# A nanobody against a DUF6968 domain protein

The target was a DUF6968 domain-containing protein from Acetobacteraceae.

Target sequence: MDERADDVFATRTLEVDGVPCFHLRVFKPMPEDDGAYWRCRYVIEGPLTRHSGSQCGIDGMQALLHAIYILGVEAELSEENLTGRLSWDGQSKHFGFPPGDADPGRAEVIRLAQQSQSK

Starting nanobody, numbered sequentially like the target: EVQLAESGGGLVEPGGSLRLSCAASGRSLSENIMGWGRQAPGKQRELVATILPSGKTYYVDSVKGRFTISRDNAKNTVYLQMNSLKPEDTAVYYCNAYDFSRGGPVPWSWGQGTQVTVSS

Co-folded model of the target and the binder:
Amino acid sequence: MDERADDVFATRTLEVDGVPCFHLRVFKPMPEDDGAYWRCRYVIEGPLTRHSGSQCGIDGMQALLHAIYILGVEAELSEENLTGRLSWDGQSKHFGFPPGDADPGRAEVIRLAQQSQSK
Amino acid sequence: EVQLAESGGGLVEPGGSLRLSCAASGRSLSENIMGWGRQAPGKQRELVATILPSGKTYYVDSVKGRFTISRDNAKNTVYLQMNSLKPEDTAVYYCNAYDFSRGGPVPWSWGQGTQVTVSS
């Protein structure tokens, strides 16, 4: 999927080994099916991670929040992060995505991914 | 709202194989975090495999190399291929999806489960 600057709604760039080359982008949420739900597209482009997708919501805000949630999960579980190379503004404690530690289901998925990490 | 239906469970000898299927109705599964969990008698449910929207997969150590999670977006279906089955794998297996239709990332949806029994 090609990114266009005029289509991008918001971005975040993370560092890989200090180099700002891990890009996360969301696009403007758009209504679908005559407004029955909304869709928010997103893109991730890093040295080891390349993915585009979308999330749905009951309105534009929910679709956007879902896309941001998925971006946070994908960044945290990225090969760049699981091998200790990912940072945001020079720190690696968090990458600024909600909901943080408040979601037990998310915590379980992260725990599984950490177990899967081979050395 | 996502509804999940598991199938493919059964009785199998140690060393055998089974393929579990999880069909979804409602919204597309290609955009969700999907997984398989299991609950053995007298034990807590454990998540054993997950697949992200990016296609990345993760497994608990006890099933690595033996189980493979995959997704067929055209059929809105997630699979768990289970090879080299052991008696320890005996459990009810549940498909799960992150159910965004419930107003946020908190509620996970689980299916009703399918029994897998590995015995001589």
């Amino acid at each position: 999927m090609d990114e266009r600057a005029d289509d991008v709604f918001a971005t975040r760039t993370l560092e890989v080994d200090g180099v700002p080359c891990f890009h996360l982008r969301v696009f403007k949420p758009m209504p679908e099916d005559d407004g029955a739900y909304w869709r928010c597209r997103y893109v991730i482009e890093g040295p080891l991670t390349r993915h585009s997708g979308s999330q749905c919501g009951i309105d534009g805000m929910q679709a956007l929040l879902h896309a941001i949630y998925i971006l946070g999960v994908e960044a945290e579980l990225s090969e760049e992060n699981l091998t200790g190379r990912l940072s945001w503004d020079g720190q690696s404690k968090h990458f600024g995505f909600p909901p943080g530690d408040a979601d037990p289901g998310r915590a379980e998925v992260i725990r599984l991914a950490q177990q899967s990490q081979s050395k | 709202e996502v509804q999940l239906a598991e199938s493919g469970g059964g009785l199998v000898e140690p060393g055998g194989s089974l393929r579990l299927s999880c069909a979804a109705s409602g919204r597309s599964l290609s955009e969700n975090i999907m997984g398989w969990g299991r609950q053995a008698p007298g034990k807590q449910r454990e998540l054993v495999a997950t697949i992200l929207p990016s296609g990345k997969t993760y497994y608990v150590d006890s099933v690595k190399g033996r189980f493979t999670i995959s997704r067929d977006n055209a059929k809105n279906t997630v699979y768990l291929q289970m090879n080299s089955l052991k008696p320890e794998d005996t459990a009810v297996y549940y498909c799960n999806a992150y159910d965004f239709s419930r107003g946020g990332p908190v509620p996970w949806s689980w299916g009703q489960g399918t029994q897998v029994t590995v015995s001589s």

All structures and outcomes here were computed, and none was checked by experiment.

## Trial 1: Ser54→Arg, Tyr58→Met, Tyr98→Asn

With Ser54→Arg, Tyr58→Met and Tyr98→Asn, the nanobody was expected to be a much weaker binder. Consider what it gave up. In CDR2, Ser54 had hydrogen-bonded to target Glu74, and Tyr58 had rested against target Leu77, Leu82, Leu112, Ala113 and Ser116. In CDR3, Tyr98 had reached target Tyr69 and Asp103. The variant could not be placed reliably, so we could blame no single substitution. The starting design remained the parent sequence.

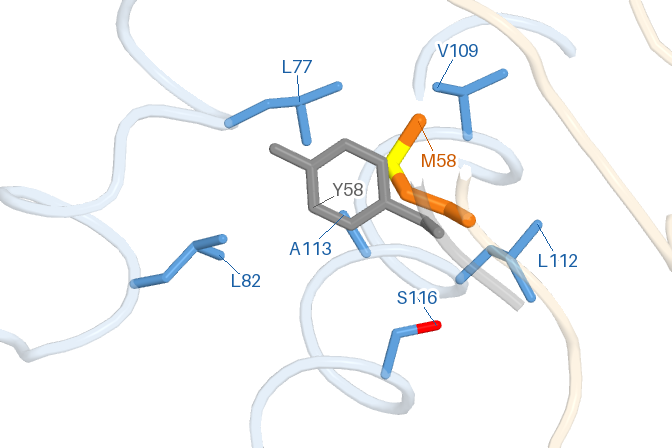
Tyr58→Met near target Leu77, Leu82 and Leu112, with the old side chain gray, the new one orange and target residues blue. Throughout, dashed lines are the polar contacts of just the one model drawn; a bond that most other predictions lack is treated as absent in the text.

## Trial 2: Tyr58→Phe, Pro105→Ser

Tyr58→Phe and Pro105→Ser together improved the modelled interface, and both entered the parent sequence. Phe58 lost the hydrogen bond to the backbone of target Leu77 but kept the ring's other contacts, suggesting that this largely nonpolar patch needed no hydroxyl. In CDR3, Pro105 had leaned on target Tyr69, whereas serine only grazed target Asp103. Binder Lys56 also gained a salt bridge to target Glu79.

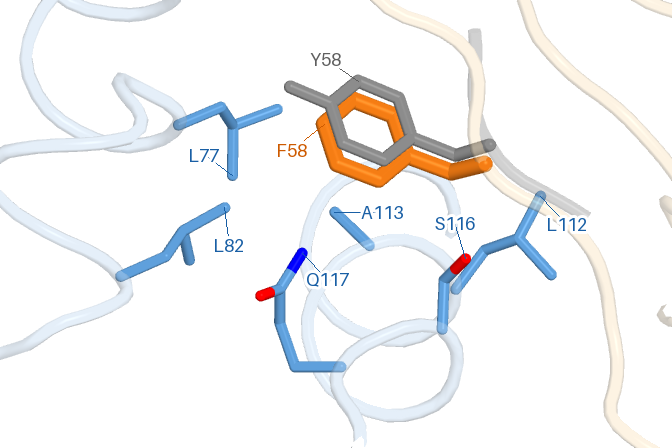
Tyr58→Phe beside target Leu77, Leu82, Leu112 and Ala113.

## Trial 3: Met34→Val, Tyr98→Leu, Ser101→Gly

The combination of Met34→Val, Tyr98→Leu and Ser101→Gly was computed to be favorable, and all three were carried forward. Position 34, in CDR1, made no lasting target contact either way, and position 101, in CDR3, stayed peripheral. Leu98 traded tyrosine's hydrogen bond to target Asp103 for nonpolar contact with target Tyr69, while binder Trp108 took over bonding to Asp103. That exchange may have helped, although it was not isolated.

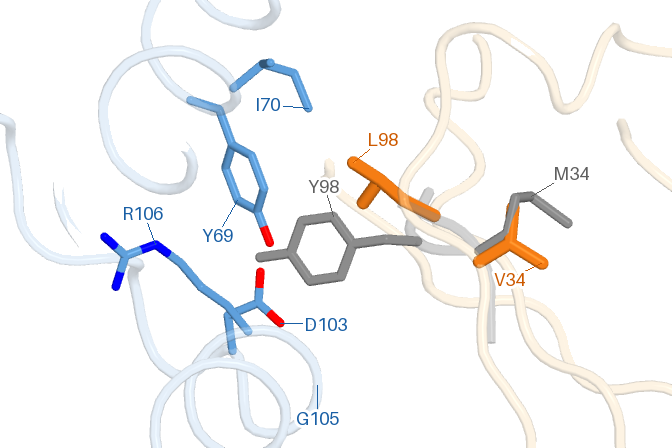
Tyr98→Leu and Met34→Val, with target Tyr69, Ile70 and Asp103.

## Trial 4: Gly103→Met

Gly103→Met left predicted binding essentially unchanged and was not kept. This CDR3 glycine had only brushed target Gln62, and methionine found no steady partner, so its extra hydrophobic surface apparently went unused.

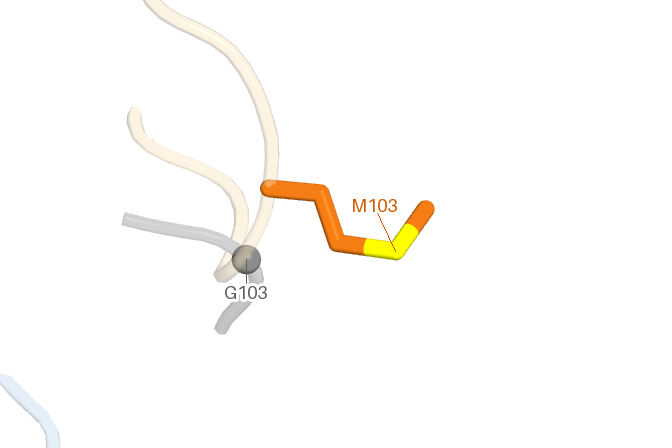
Gly103→Met, with no target residue close enough to draw.

## Trial 5: Ser54→Asn, Phe58→Thr

After Ser54→Asn and Phe58→Thr, the modelled interaction got much weaker, and the pair was dropped. Asn54 still touched target His51 and Glu74, but without serine's hydrogen bonds. The short Thr58 kept target Leu112 and Ala113 while losing Leu77 and Leu82. Either loss could have mattered.

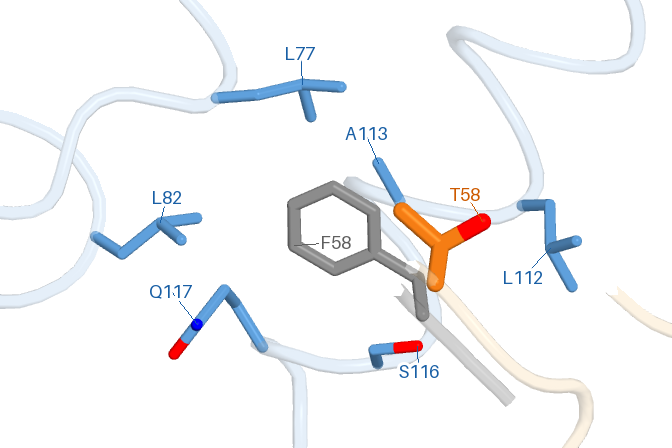
Phe58→Thr near target Leu77, Leu82, Leu112 and Ala113.

## Trial 6: Leu98→Phe, Phe100→Tyr

Leu98→Phe with Phe100→Tyr was predicted to destabilize the complex, so the parent sequence stood. Phe98 left target Tyr69 and merely skimmed target Asp103 and Arg106. Nearby in CDR3, Tyr100 kept target His66 and Tyr69, with a backbone hydrogen bond to His66, but lost target Gln55 and Ile70. The larger side chains seemed to fit this helix less well.

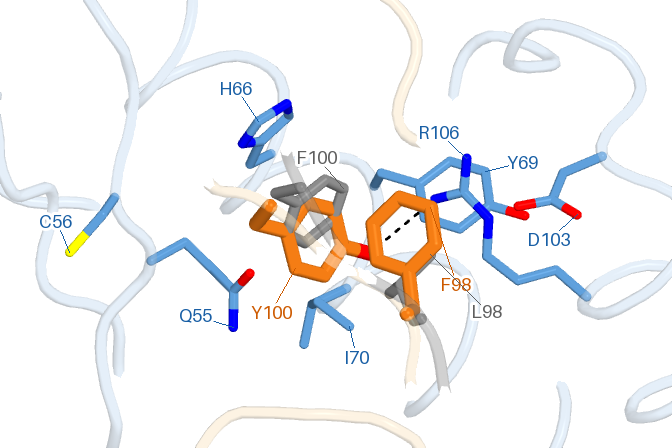
Leu98→Phe and Phe100→Tyr, with target His66, Tyr69, Ile70 and Asp103.

## Trial 7: Lys56→Leu

Lys56→Leu made no appreciable difference to the modelled interaction, and lysine stayed. This CDR2 residue had touched target Ser78 and formed the salt bridge to Glu79, whereas leucine made only glancing contact with target Glu74 and Leu77. We could infer that the bridge contributed little, as is common for ion pairs exposed to water.

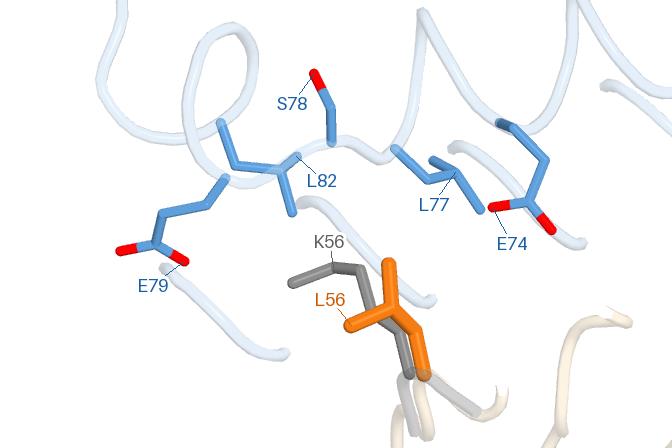
Lys56→Leu near target Glu74, Leu77, Ser78 and Glu79.

## Trial 8: Phe100→Leu, Trp108→Lys

The variant carrying Phe100→Leu and Trp108→Lys was expected to be a weaker binder and was set aside. Of phenylalanine's target partners, Leu100 kept only His66. Trp108 had hydrogen-bonded to target Asp103 and covered target Gly105 and Val109, but lysine held none of them. The whole nanobody shifted, plausibly because both rings had helped seat it.

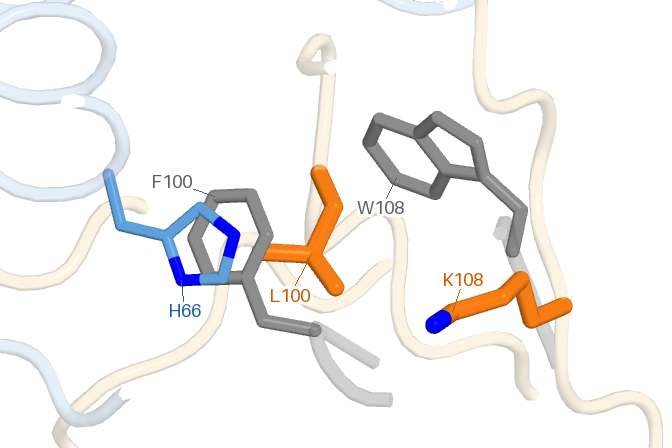
Phe100→Leu and Trp108→Lys with target His66, the old binder laid onto the new pose.

## Trial 9: Gly101→Gln

With Gly101→Gln alone, the modelled interaction got stronger, and glutamine joined the parent sequence. Its own contacts did not explain this: glycine had grazed target His66, and glutamine touched nothing steadily. Elsewhere, binder Arg27 gained a hydrogen bond to target Gln55, while Phe100 lost target Ile70. Perhaps replacing a flexible glycine changed how the loop sat.

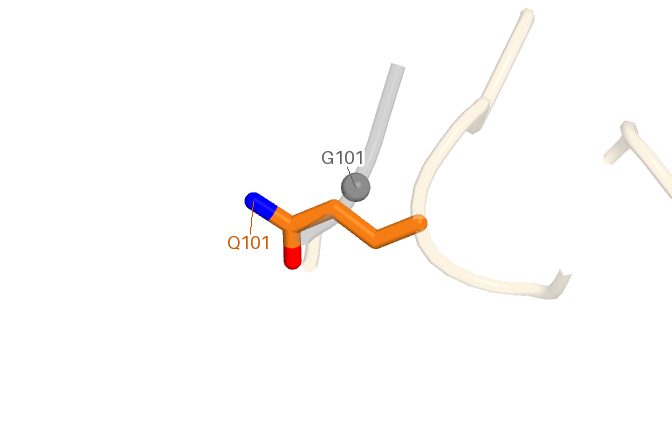
Gly101→Gln, with no target residue near enough to show.

## Trial 10: Leu52→Asn, Phe58→Trp

Leu52→Asn and Phe58→Trp were computed to be strongly unfavorable, and neither was retained. Leu52, in CDR2, had lain against target Glu74 and Leu77, sharing Leu77 with Phe58. No dependable binding position emerged for the variant. A polar amide and a bulkier ring may each have suited that nonpolar surface poorly.

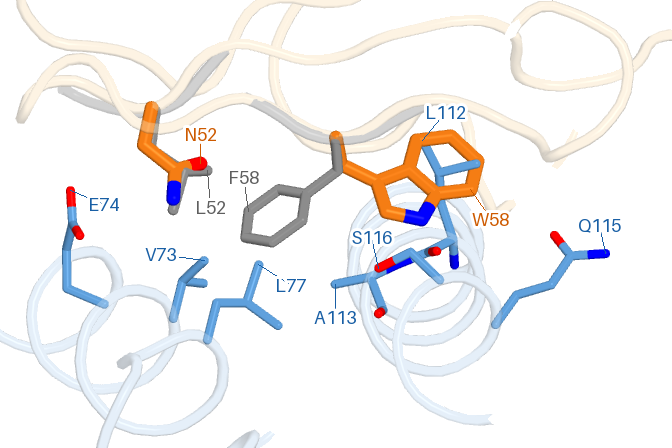
Leu52→Asn and Phe58→Trp laid onto the earlier design's pose, near target Glu74, Leu77 and Leu112.

## Trial 11: Ser54→Asp, Leu98→Thr

Ser54→Asp with Leu98→Thr was predicted to destabilize the complex severely and was discarded. The variant's placement was too uncertain to read contacts from. Still, aspartate would put a negative charge where serine had bonded to target Glu74, and threonine would offer target Tyr69 less nonpolar surface than leucine had.

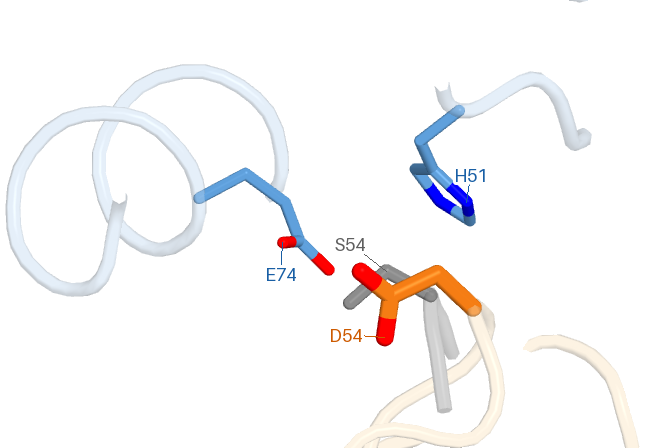
Ser54→Asp beside target His51 and Glu74.

## Trial 12: Thr50→Ile, Pro53→Asp, Phe58→Ser

With Thr50→Ile, Pro53→Asp and Phe58→Ser, the modelled interface deteriorated sharply, leaving the parent sequence in place. These CDR2 positions had all met hydrophobic target residues: Thr50 touched Leu112, Pro53 touched Ile70, and Phe58 spanned its leucine patch. No trustworthy complex was obtained, but adding a charge and removing the ring were plausible causes.

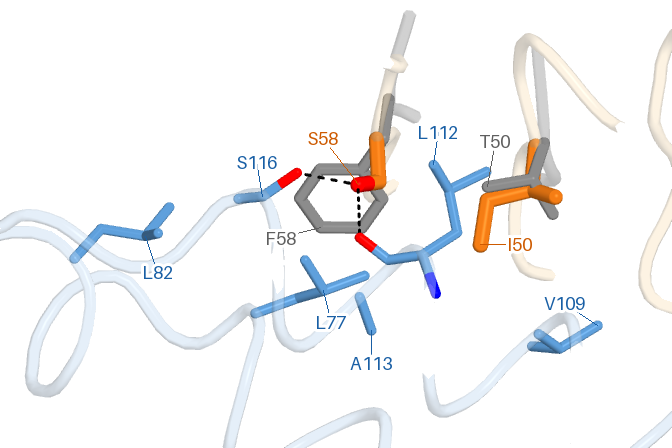
Phe58→Ser and Thr50→Ile near target Leu77, Leu82 and Leu112.

## Trial 13: Phe58→Arg, Trp108→Phe

Phe58→Arg and Trp108→Phe gave what was expected to be a far weaker binder, so neither was kept. Arg58 retained only target Leu82, as might happen with a charged group among leucines. Phe108 still met target Gly105 but lacked the indole NH to bond with target Asp103. Framework Leu47 also lost its backbone hydrogen bond to target Glu108.

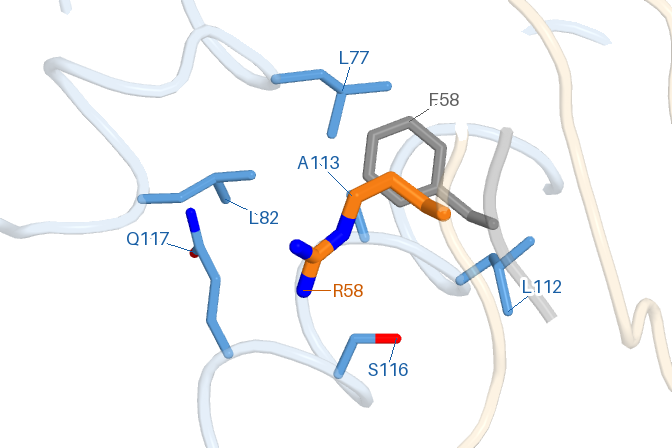
Phe58→Arg among target Leu77, Leu82, Leu112 and Ala113.

## Trial 14: Pro53→Asp, Ser105→Lys

Pairing Pro53→Asp with Ser105→Lys made the modelled interaction much weaker, and the parent sequence was unchanged. Asp53 hydrogen-bonded to target Tyr42 and His51, but gave up proline's contact with target Ile70 and sat near the like charge of target Glu74. Position 105 had little target contact before or after, so I would suspect the aspartate, despite its new bonds.

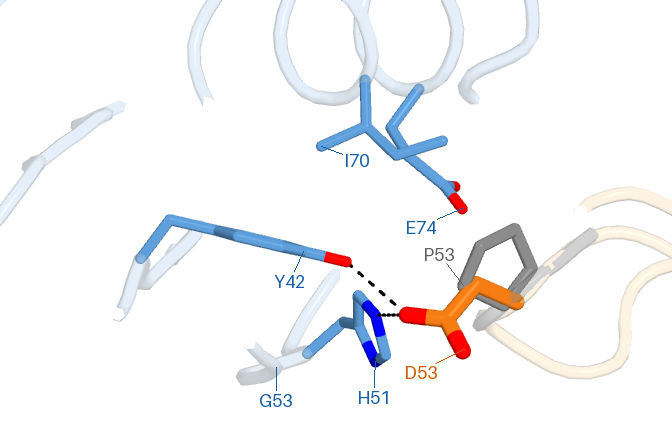
Pro53→Asp with target Tyr42, His51, Ile70 and Glu74.

## Trial 15: Phe100→Leu

On its own, Phe100→Leu was computed to be unfavorable, and phenylalanine stayed. Leucine kept target His66 but lost target Tyr69, and the bond from binder Arg27 to target Gln55 disappeared. Here we could assign the effect to one substitution: being hydrophobic was apparently insufficient, and the ring probably fitted these aromatic neighbors better.

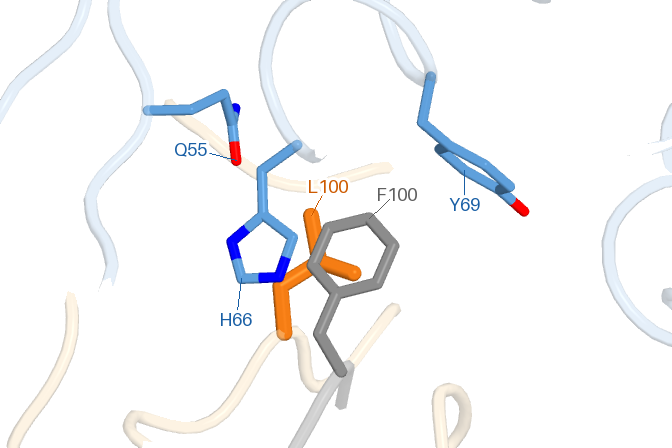
Phe100→Leu near target Gln55, His66 and Tyr69.

## Trial 16: Leu52→Val, Tyr59→His

Leu52→Val and Tyr59→His were predicted to stabilize the complex, and both were adopted. The smaller, still nonpolar Val52 preserved contact with target Glu74 and Leu77. In CDR2, Tyr59 had only skimmed target Leu112 and Ser116, whereas His59 made a backbone hydrogen bond to Ser116. CDR2 may have settled more closely, though credit could not be divided. The binder's Arg27 hydrogen bond and Lys56 salt bridge were both lost, suggesting neither was essential.

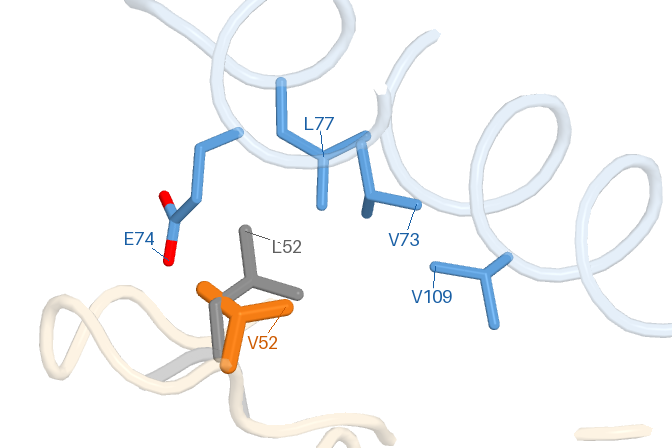
Leu52→Val beside target Val73, Glu74 and Leu77.

## Trial 17: Pro53→Tyr, Phe100→Ile, Trp108→Tyr

Under Pro53→Tyr, Phe100→Ile and Trp108→Tyr, the modelled interface deteriorated greatly, and none was carried forward. The new contacts alone did not explain it. Tyr53 added target Val73 and Glu74, Ile100 added target Ile70, and Tyr108 bonded to target Gly105 and Glu108 instead of Asp103. However, binder Ile33 lost target Ile70 and Val73, and Val52 lost target Glu74, so the bulky Tyr53 may have displaced its neighbors.

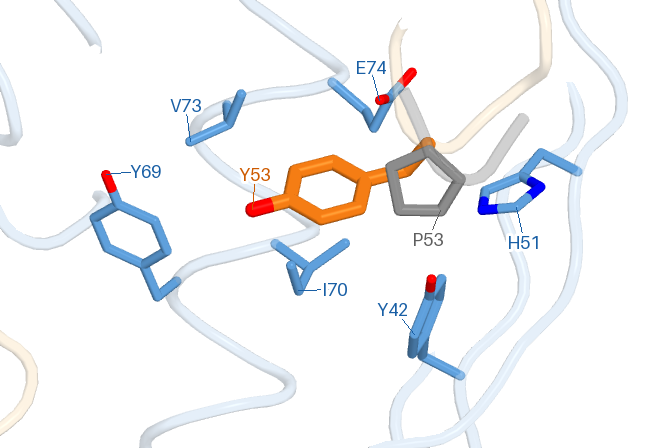
Pro53→Tyr near target Ile70, Val73 and Glu74.

## What the predictions favored

The best design came from trial 16 and was expected to be a much stronger binder than the start, with a confidently modelled interface. It carried Met34→Val, Leu52→Val, Tyr58→Phe, Tyr59→His, Tyr98→Leu, Ser101→Gln and Pro105→Ser.

Final sequence: EVQLAESGGGLVEPGGSLRLSCAASGRSLSENIVGWGRQAPGKQRELVATIVPSGKTFHVDSVKGRFTISRDNAKNTVYLQMNSLKPEDTAVYYCNALDFQRGGSVPWSWGQGTQVTVSS

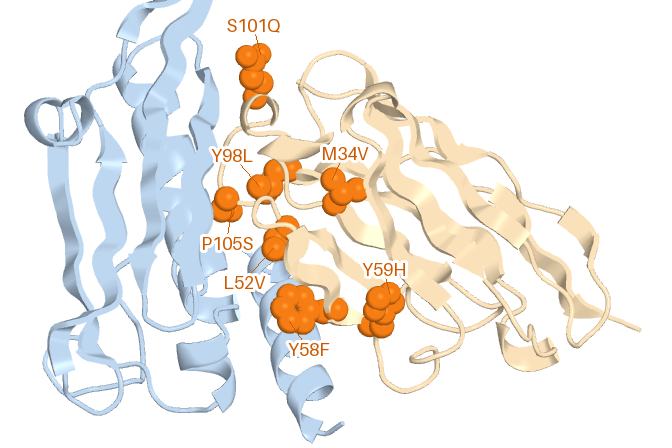
The final complex, with the target pale blue, the binder pale orange and side chains differing from the start as orange spheres.

So what did this target want? The predictions favored nonpolar coverage of its helices: binder Phe58 against target Leu77, Leu82, Leu112 and Ala113, compact Val52 against Leu77, and Pro53 and Ile33 against Ile70. In CDR3, they favored Leu98 against target Tyr69 and a phenylalanine at 100 across His66 and Tyr69.

Polar contacts framed that surface. Binder Ser54 bonded to target Glu74, Trp108 to target Asp103, and the backbones of Leu47 and His59 to target Glu108 and Ser116, respectively. Binder Glu31, never varied, paired with target Arg39. Binder positions 56 and 103 each tolerated a substitution, while glutamine helped at 101, apparently indirectly.

The predictions argued against leucine at binder position 100, negative charge near target Glu74, and replacing binder Pro53, Ser54, Phe58 or Trp108. Only the first warning rested on an isolated substitution, while the others came from combinations and were less certain.